# Mutations in a helical minibinder directed at dTDP-4-dehydrorhamnose 3,5-epimerase

A protein surface made largely of loops presents a mixed chemical problem: nonpolar side chains lie among charged groups and exposed backbone, and a binder must cover the former without leaving the latter buried and unpaired. The site considered here, on dTDP-4-dehydrorhamnose 3,5-epimerase from Bacillota, is such a surface, and the binder is a helical protein of 94 residues. All structures and outcomes are computational predictions, untested by experiment.

Target sequence: MYQLHKTKIDGCLELTPNIFNDHRGISIKPFHSDFFQTLGVEHNFNEDLMVISHKGVLRGMHLQNPPLQQAKLIYCASGSIFDVAVDVRKNSPTYGQHVAFYVDAVKHNIVYIPSGLAHGYLVLEDCTTVIYKMSSVYSPGLESGFRWDSAAIPWPVQNPILSDKDKSLPGFNDFVSIF

Starting binder: HLTARQQVGDIFARHAPRVFLEVVAEAGDVSAAELRRRLHARATRRLERLAAREGISPETFRRIFRQLEKIARAYLDLLAAHGGPSPELRALFR

In the starting model, binder helix 1 meets target Lys90, Asp174, Val176 and Ile178. Helix 3 runs from target Val176 past Asn65, Gly141 and Leu142 to Pro67, and helix 4 covers target Pro67 and Leu68. Each candidate is built from, and compared with, the best design so far, called the baseline. All mutations are in the binder.

## Arg5 to Tyr, Ile64 to Trp and Ala74 to Val

The candidate combining Arg5 to Tyr, Ile64 to Trp and Ala74 to Val is set against the baseline, and its predicted binding is far inferior. In the baseline, Arg5 forms a salt bridge with target Asp174, Ile64 rests on target Val176, and Ala74 lies against target Gly141 and Leu142. The candidate cannot be placed reliably on the target. Lost charge pairing and crowding by larger side chains are both plausible, but neither is isolated. The mutations are discarded.

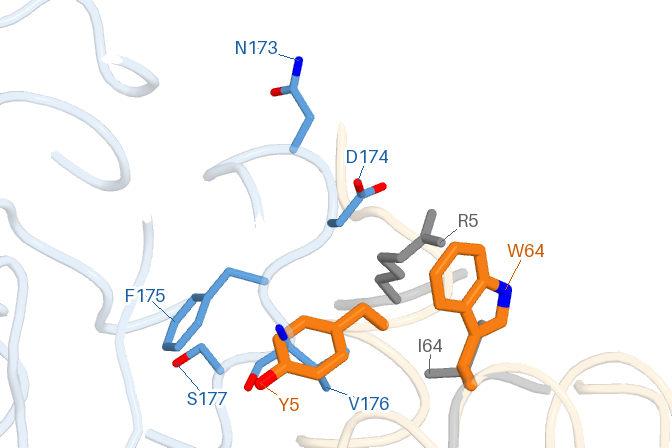
Arg5 to Tyr and Ile64 to Trp are overlaid on the baseline pose, with old side chains in gray, new ones in orange and target residues Asn173 through Ser177 in blue. The close-ups each come from a single predicted structure, whose polar contacts are dashed; some don't hold up in repeat predictions, and the text doesn't count them.

## Asp10 to Pro

Upon mutation of Asp10 to Pro, the complex is predicted to form far less readily. Asp10, in helix 1, contacts target Lys90, whereas the mutant has no dependable bound arrangement. Proline removes a carboxylate beside a positive charge and lacks the amide hydrogen that a helix needs, so either effect could be responsible. Asp10 stays.

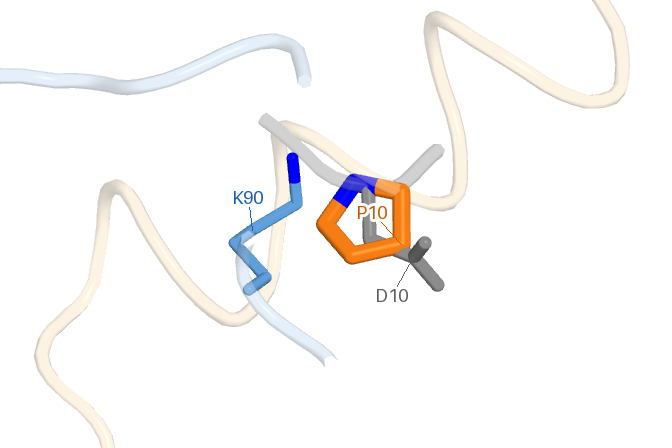
Asp10 to Pro is overlaid on the baseline pose beside target Lys90.

## Arg5 to Pro, Leu92 to His and Phe93 to Ile

Modelled binding after Arg5 to Pro, Leu92 to His and Phe93 to Ile is worse than that of the baseline. Pro5 still touches target Asp174 but gives up the salt bridge and the contact with target Val176. In helix 4, His92 meets target Pro66 and Pro67 instead of Pro67 and Leu68, and Ile93 fails to keep the phenylalanine's contact with Pro67. Binder Tyr75 also loses its hydrogen bond to the target Pro66 backbone. The cost may be shared among these losses, and the baseline stands.

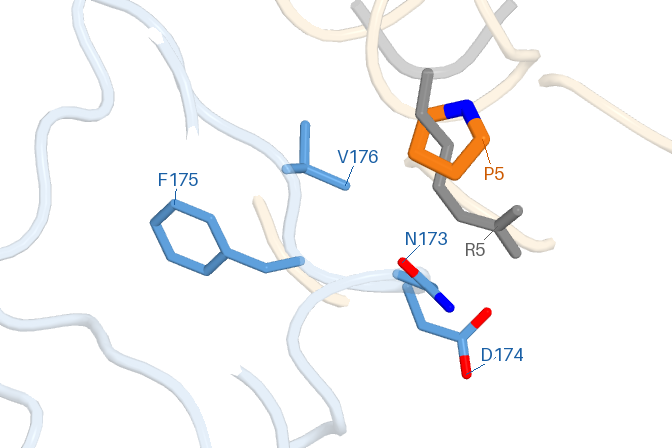
Arg5 to Pro is shown with target Asn173, Asp174, Phe175 and Val176.

## Gln6 to His

Bearing the Gln6 to His mutation, the binder is predicted to bind the target more strongly. Gln6, in helix 1, only grazes target Lys90 and Tyr95, while His6 settles against both and hydrogen-bonds to Tyr95. The flat, polar imidazole probably suits a patch offering a lysine's aliphatic chain and a phenol. This candidate becomes the baseline.

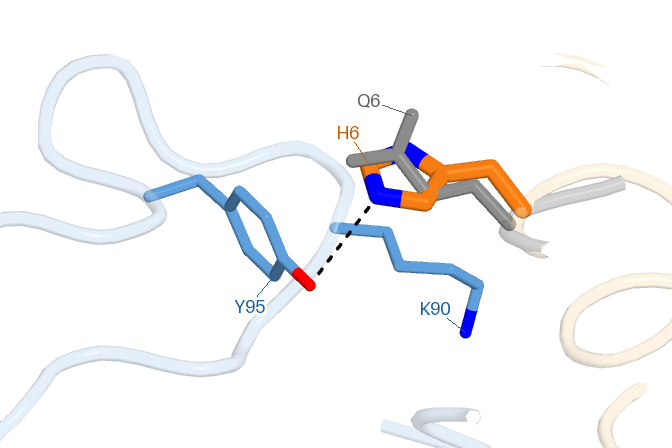
Gln6 to His is shown with target Lys90 and Tyr95.

## Arg53 to Ala

When the Arg53 to Ala candidate is compared with the baseline, its computed binding is essentially indistinguishable. Neither side chain at this helix 2 position engages the target. Contacts of binder Arg5 with target Asn173 and of binder Leu92 with target Pro67 lapse without evident cost. The mutation is not retained.

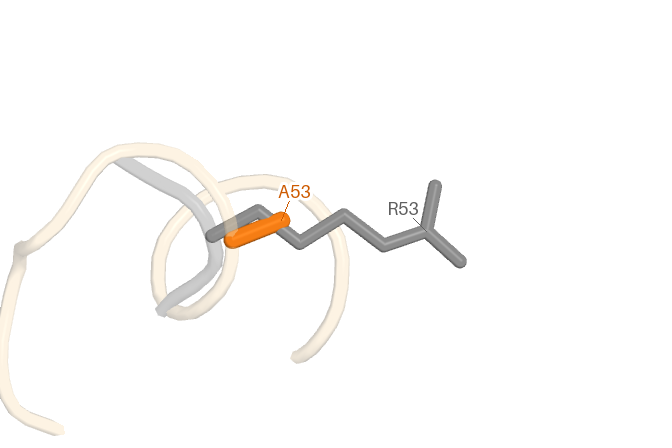
Arg53 to Ala is shown, with no target residue near enough to draw.

## Ala13 to Tyr

With Ala13 changed to Tyr, the complex is expected to form much less readily. Both residues reach from helix 1 to target Ile178, and the only contact lost is between binder Leu92 and target Pro67, which also lapses harmlessly with Arg53 to Ala. The contacts therefore do not explain the drop, although the ring may be too large for this space. Ala13 is kept.

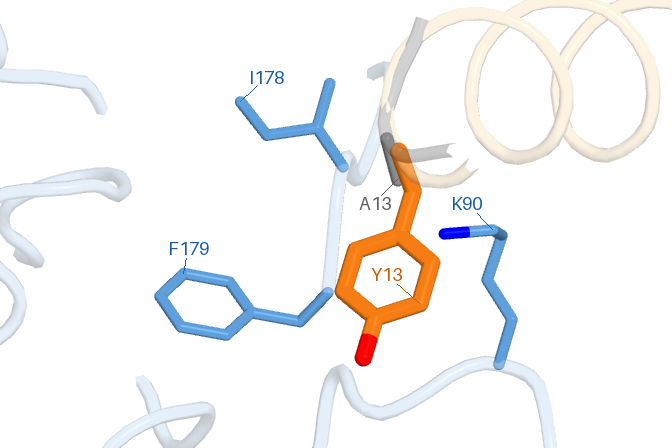
Ala13 to Tyr is shown with target Lys90, Ile178 and Phe179.

## Asp10 to Leu, Ile71 to Lys and Leu78 to Phe

Predicted binding after Asp10 to Leu, Ile71 to Lys and Leu78 to Phe is far worse than the baseline's. Beforehand, Asp10 adjoins target Lys90, Ile71 fits against target Asn65 and Ile178, and Leu78 touches target Pro67. No trustworthy complex emerges afterwards. Burying a lysine charge in the middle of the interface could be costly, but the lost carboxylate and added ring may also contribute. All three mutations are dropped.

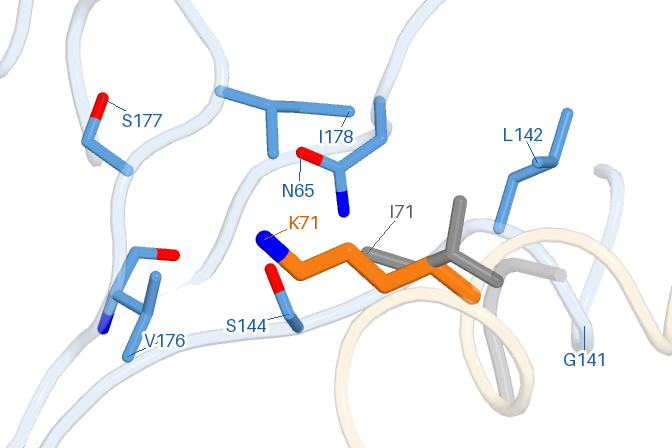
Ile71 to Lys is overlaid on the baseline pose among target residues including Asn65, Leu142 and Ile178.

## Ala13 to Met, Tyr75 to Met and Leu92 to Trp

Carrying Ala13 to Met, Tyr75 to Met and Leu92 to Trp, the binder is modelled to bind much less strongly. Met13, despite its length, only brushes target Ile178. Met75 keeps contact with target Pro67 but lacks the tyrosine's hydrogen bond to the Pro66 backbone and its contact with target Leu142. Trp92 exchanges target Leu68 for Pro66 while retaining Pro67. Losing the ring and hydroxyl of Tyr75 is one plausible cause, though it is not tested alone. The baseline is unchanged.

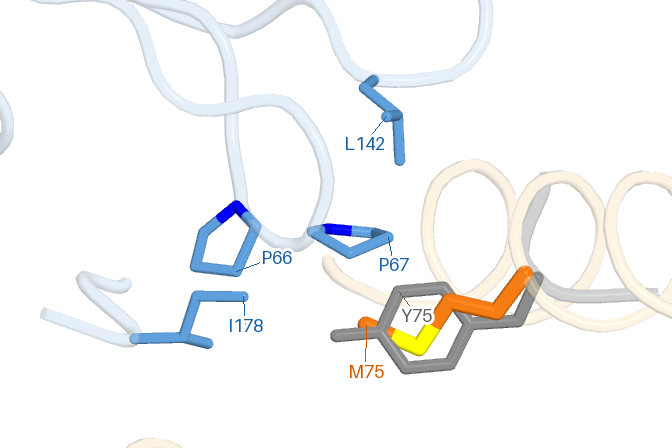
Tyr75 to Met is shown with target Pro66, Pro67, Leu142 and Ile178.

## Arg73 to Asp, Ala74 to Gly and Ser86 to Thr

Set against the baseline, the candidate with Arg73 to Asp, Ala74 to Gly and Ser86 to Thr shows superior predicted binding. Positions 73, in helix 3, and 86, in a loop, make no persistent target contact before or after, and Gly74 only skims target Gly141 and Leu142, where alanine sat firmly. Elsewhere, binder Gln67 gains a hydrogen bond to the target Val176 backbone, and binder Leu78 reaches target Leu68. In exchange, binder His6 and Lys70 lose their hydrogen bonds to target Tyr95 and the target Pro140 backbone, respectively, and the binder's own Leu68 leaves target Ile178.

Removing a methyl group may let helix 3 settle differently, but no single mutation can be credited. All three join His6 in the new baseline.

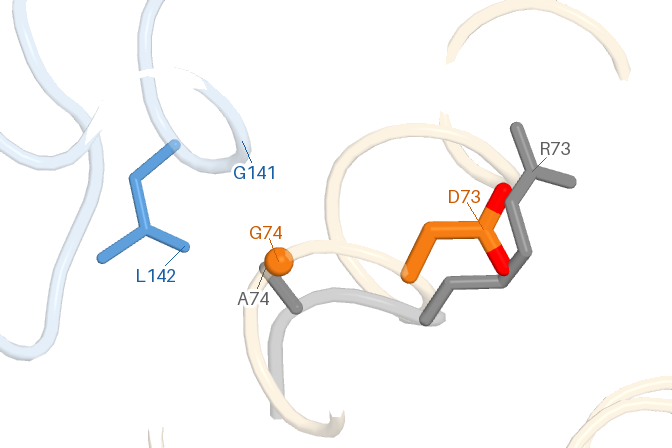
Ala74 to Gly and Arg73 to Asp are shown with target Gly141 and Leu142.

## Arg90 to Glu

Upon mutation of Arg90 to Glu, the complex is computed to form about as readily as before. This helix 4 position stays clear of the target with either charge, which probably explains the tolerance. The hydrogen bond from binder His6 to target Tyr95 returns without apparent benefit. The mutation is not carried forward.

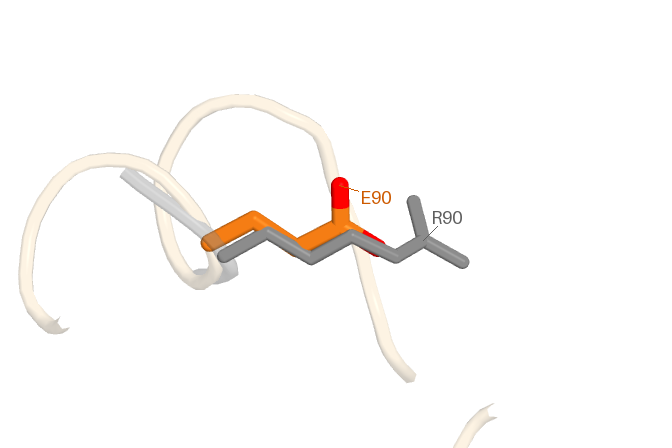
Arg90 to Glu is shown, with no target residue within drawing range.

## Ile71 to Tyr

Expected binding after Ile71 to Tyr falls far below that of the baseline. Tyr71 hydrogen-bonds to target Asn65 and Ser144 and lies against Asn65 and Leu142, but it abandons target Ile178, which binder Leu68 now touches. The new polar bonds, which must compete with water, apparently do not repay the loss of a compact hydrophobic fit. Ile71 stays.

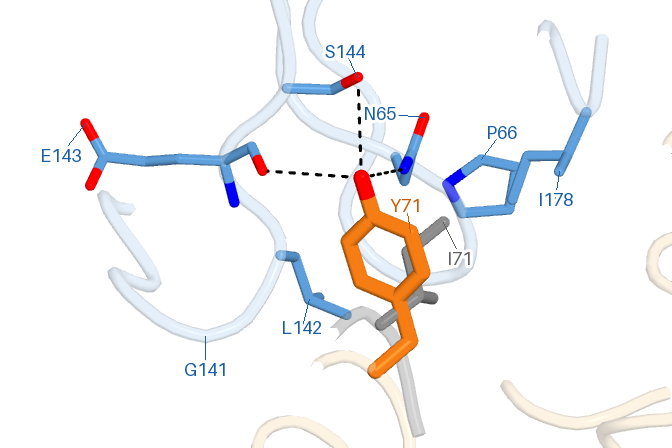
Ile71 to Tyr is shown among target residues including Asn65, Leu142, Ser144 and Ile178.

## Ile64 to Met, Gln67 to Trp and Leu78 to Lys

Bearing Ile64 to Met, Gln67 to Trp and Leu78 to Lys, the binder is predicted to bind far less strongly. Along baseline helix 3, Ile64 contacts target Val176, Gln67 hydrogen-bonds to the backbone of target Asp174 and Val176, and Leu78 covers target Pro67 and Leu68. The candidate's placement is too uncertain to assign contacts. Tryptophan is unlikely to reproduce the amide's bonds, and lysine brings charge to a nonpolar patch, so several causes are possible. The candidate is set aside.

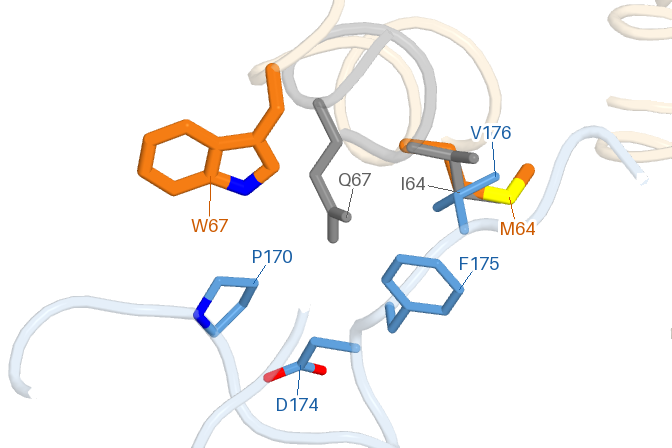
Gln67 to Trp and Ile64 to Met are overlaid on the baseline pose near target Pro170, Asp174, Phe175 and Val176.

## Val8 to Leu, Ala16 to Leu and Leu39 to Val

The candidate with Val8 to Leu, Ala16 to Leu and Leu39 to Val is weighed against the baseline, and its modelled binding is inferior. None of these positions, in helices 1 and 2, engages the target in either form. Binder Arg5 gains a hydrogen bond to the target Phe172 backbone, while binder Ile71 parts from target Asn65. Altered packing within the binder may shift its binding face. The baseline is retained.

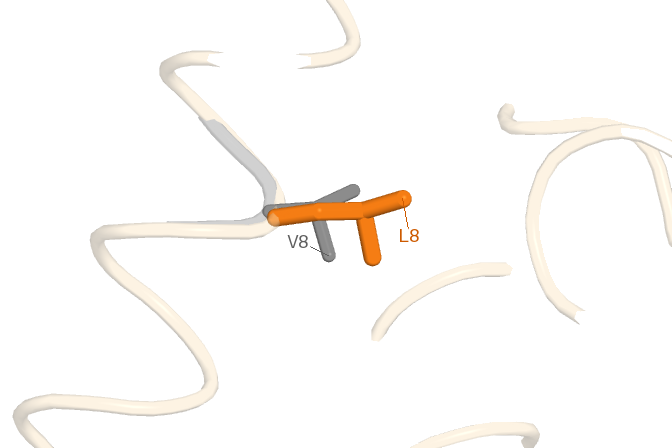
Val8 to Leu is shown, with no target residue close enough to appear.

## Ala4 to Pro

With Ala4 changed to Pro, the complex is predicted to form about as readily as with the baseline. Neither residue holds a target contact, and the bond between binder His6 and target Tyr95 again reappears. Proline is probably tolerated because the first turn of a helix does not need its amide hydrogen. The mutation is not adopted.

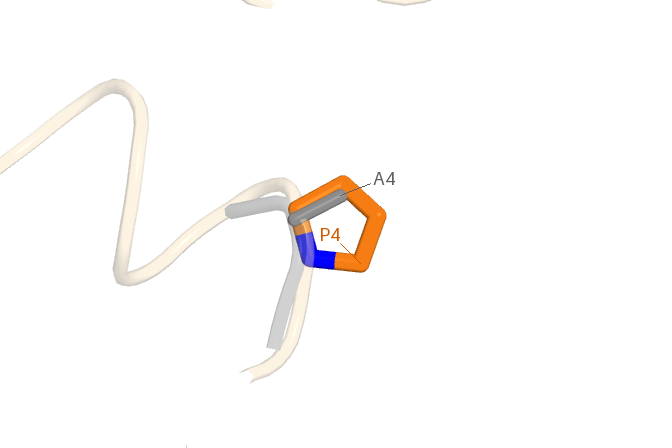
Ala4 to Pro is shown, with no target residue near enough to include.

## Ile71 to Ala

Computed binding after Ile71 to Ala is far worse than that of the baseline. Ala71 scarcely reaches target Asn65 and loses target Ile178. Binder Gln67 comes to rest on target Asp174 but loses its backbone hydrogen bonds, and binder Tyr75 trades contact with target Pro67 for a bond to the Pro66 backbone. Since both alanine and tyrosine fare badly, position 71 seems to need isoleucine's size and shape. Ile71 is kept.

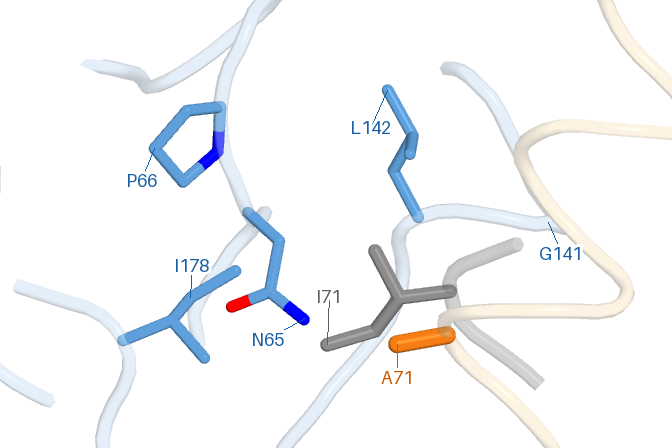
Ile71 to Ala is shown with target Asn65, Pro66, Gly141, Leu142 and Ile178.

## The resulting design and the target's preferences

The best design carries Gln6 to His, Arg73 to Asp, Ala74 to Gly and Ser86 to Thr. Its predicted binding is far better than that of the starting binder, and its interface is modelled with confidence.

Final binder: HLTARHQVGDIFARHAPRVFLEVVAEAGDVSAAELRRRLHARATRRLERLAAREGISPETFRRIFRQLEKIADGYLDLLAAHGGPTPELRALFR

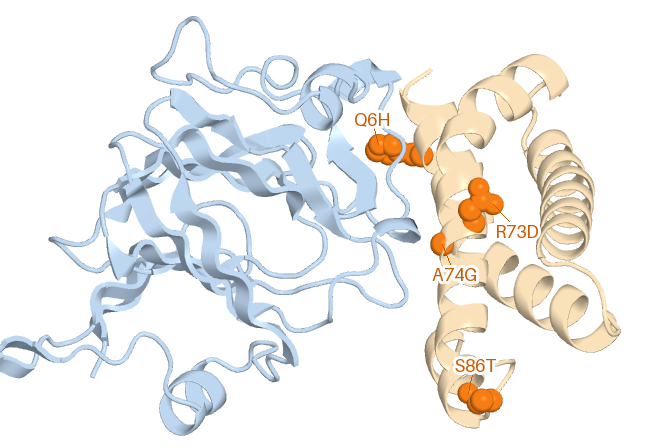
The whole final complex shows the target in pale blue and the binder in pale orange, with side chains that differ from the start as orange spheres.

The predictions favor a closely fitted nonpolar face, with a medium-sized, branched hydrophobic residue, Ile71, against target Asn65 and Ile178, and a small residue at binder position 13. Binder Phe12 also covers target Ile178, binder Ile64 and Leu68 cover target Val176, and binder Tyr75, Leu78, Leu92 and Phe93 surround target Pro67, although none of these is varied alone. Around that face, the models favor matched polar groups on the binder: His6 against target Lys90 and Tyr95, Asp10 in a salt bridge with Lys90, and Arg5 and Gln67 bonded to the target backbone from Asn173 to Val176. Of these, His6 has the most direct support, probably owing more to its ring contact than to its intermittent hydrogen bond. Gly74 is favored only as part of a combination with Asp73 and Thr86.

The predictions disfavor tyrosine at binder positions 13 and 71, alanine at 71, and proline in the middle of helix 1. Less certainly, because the evidence comes from combined mutations, they argue against charge at 71 or 78, added bulk at 64, 67 or 74, and repacking behind the binding face.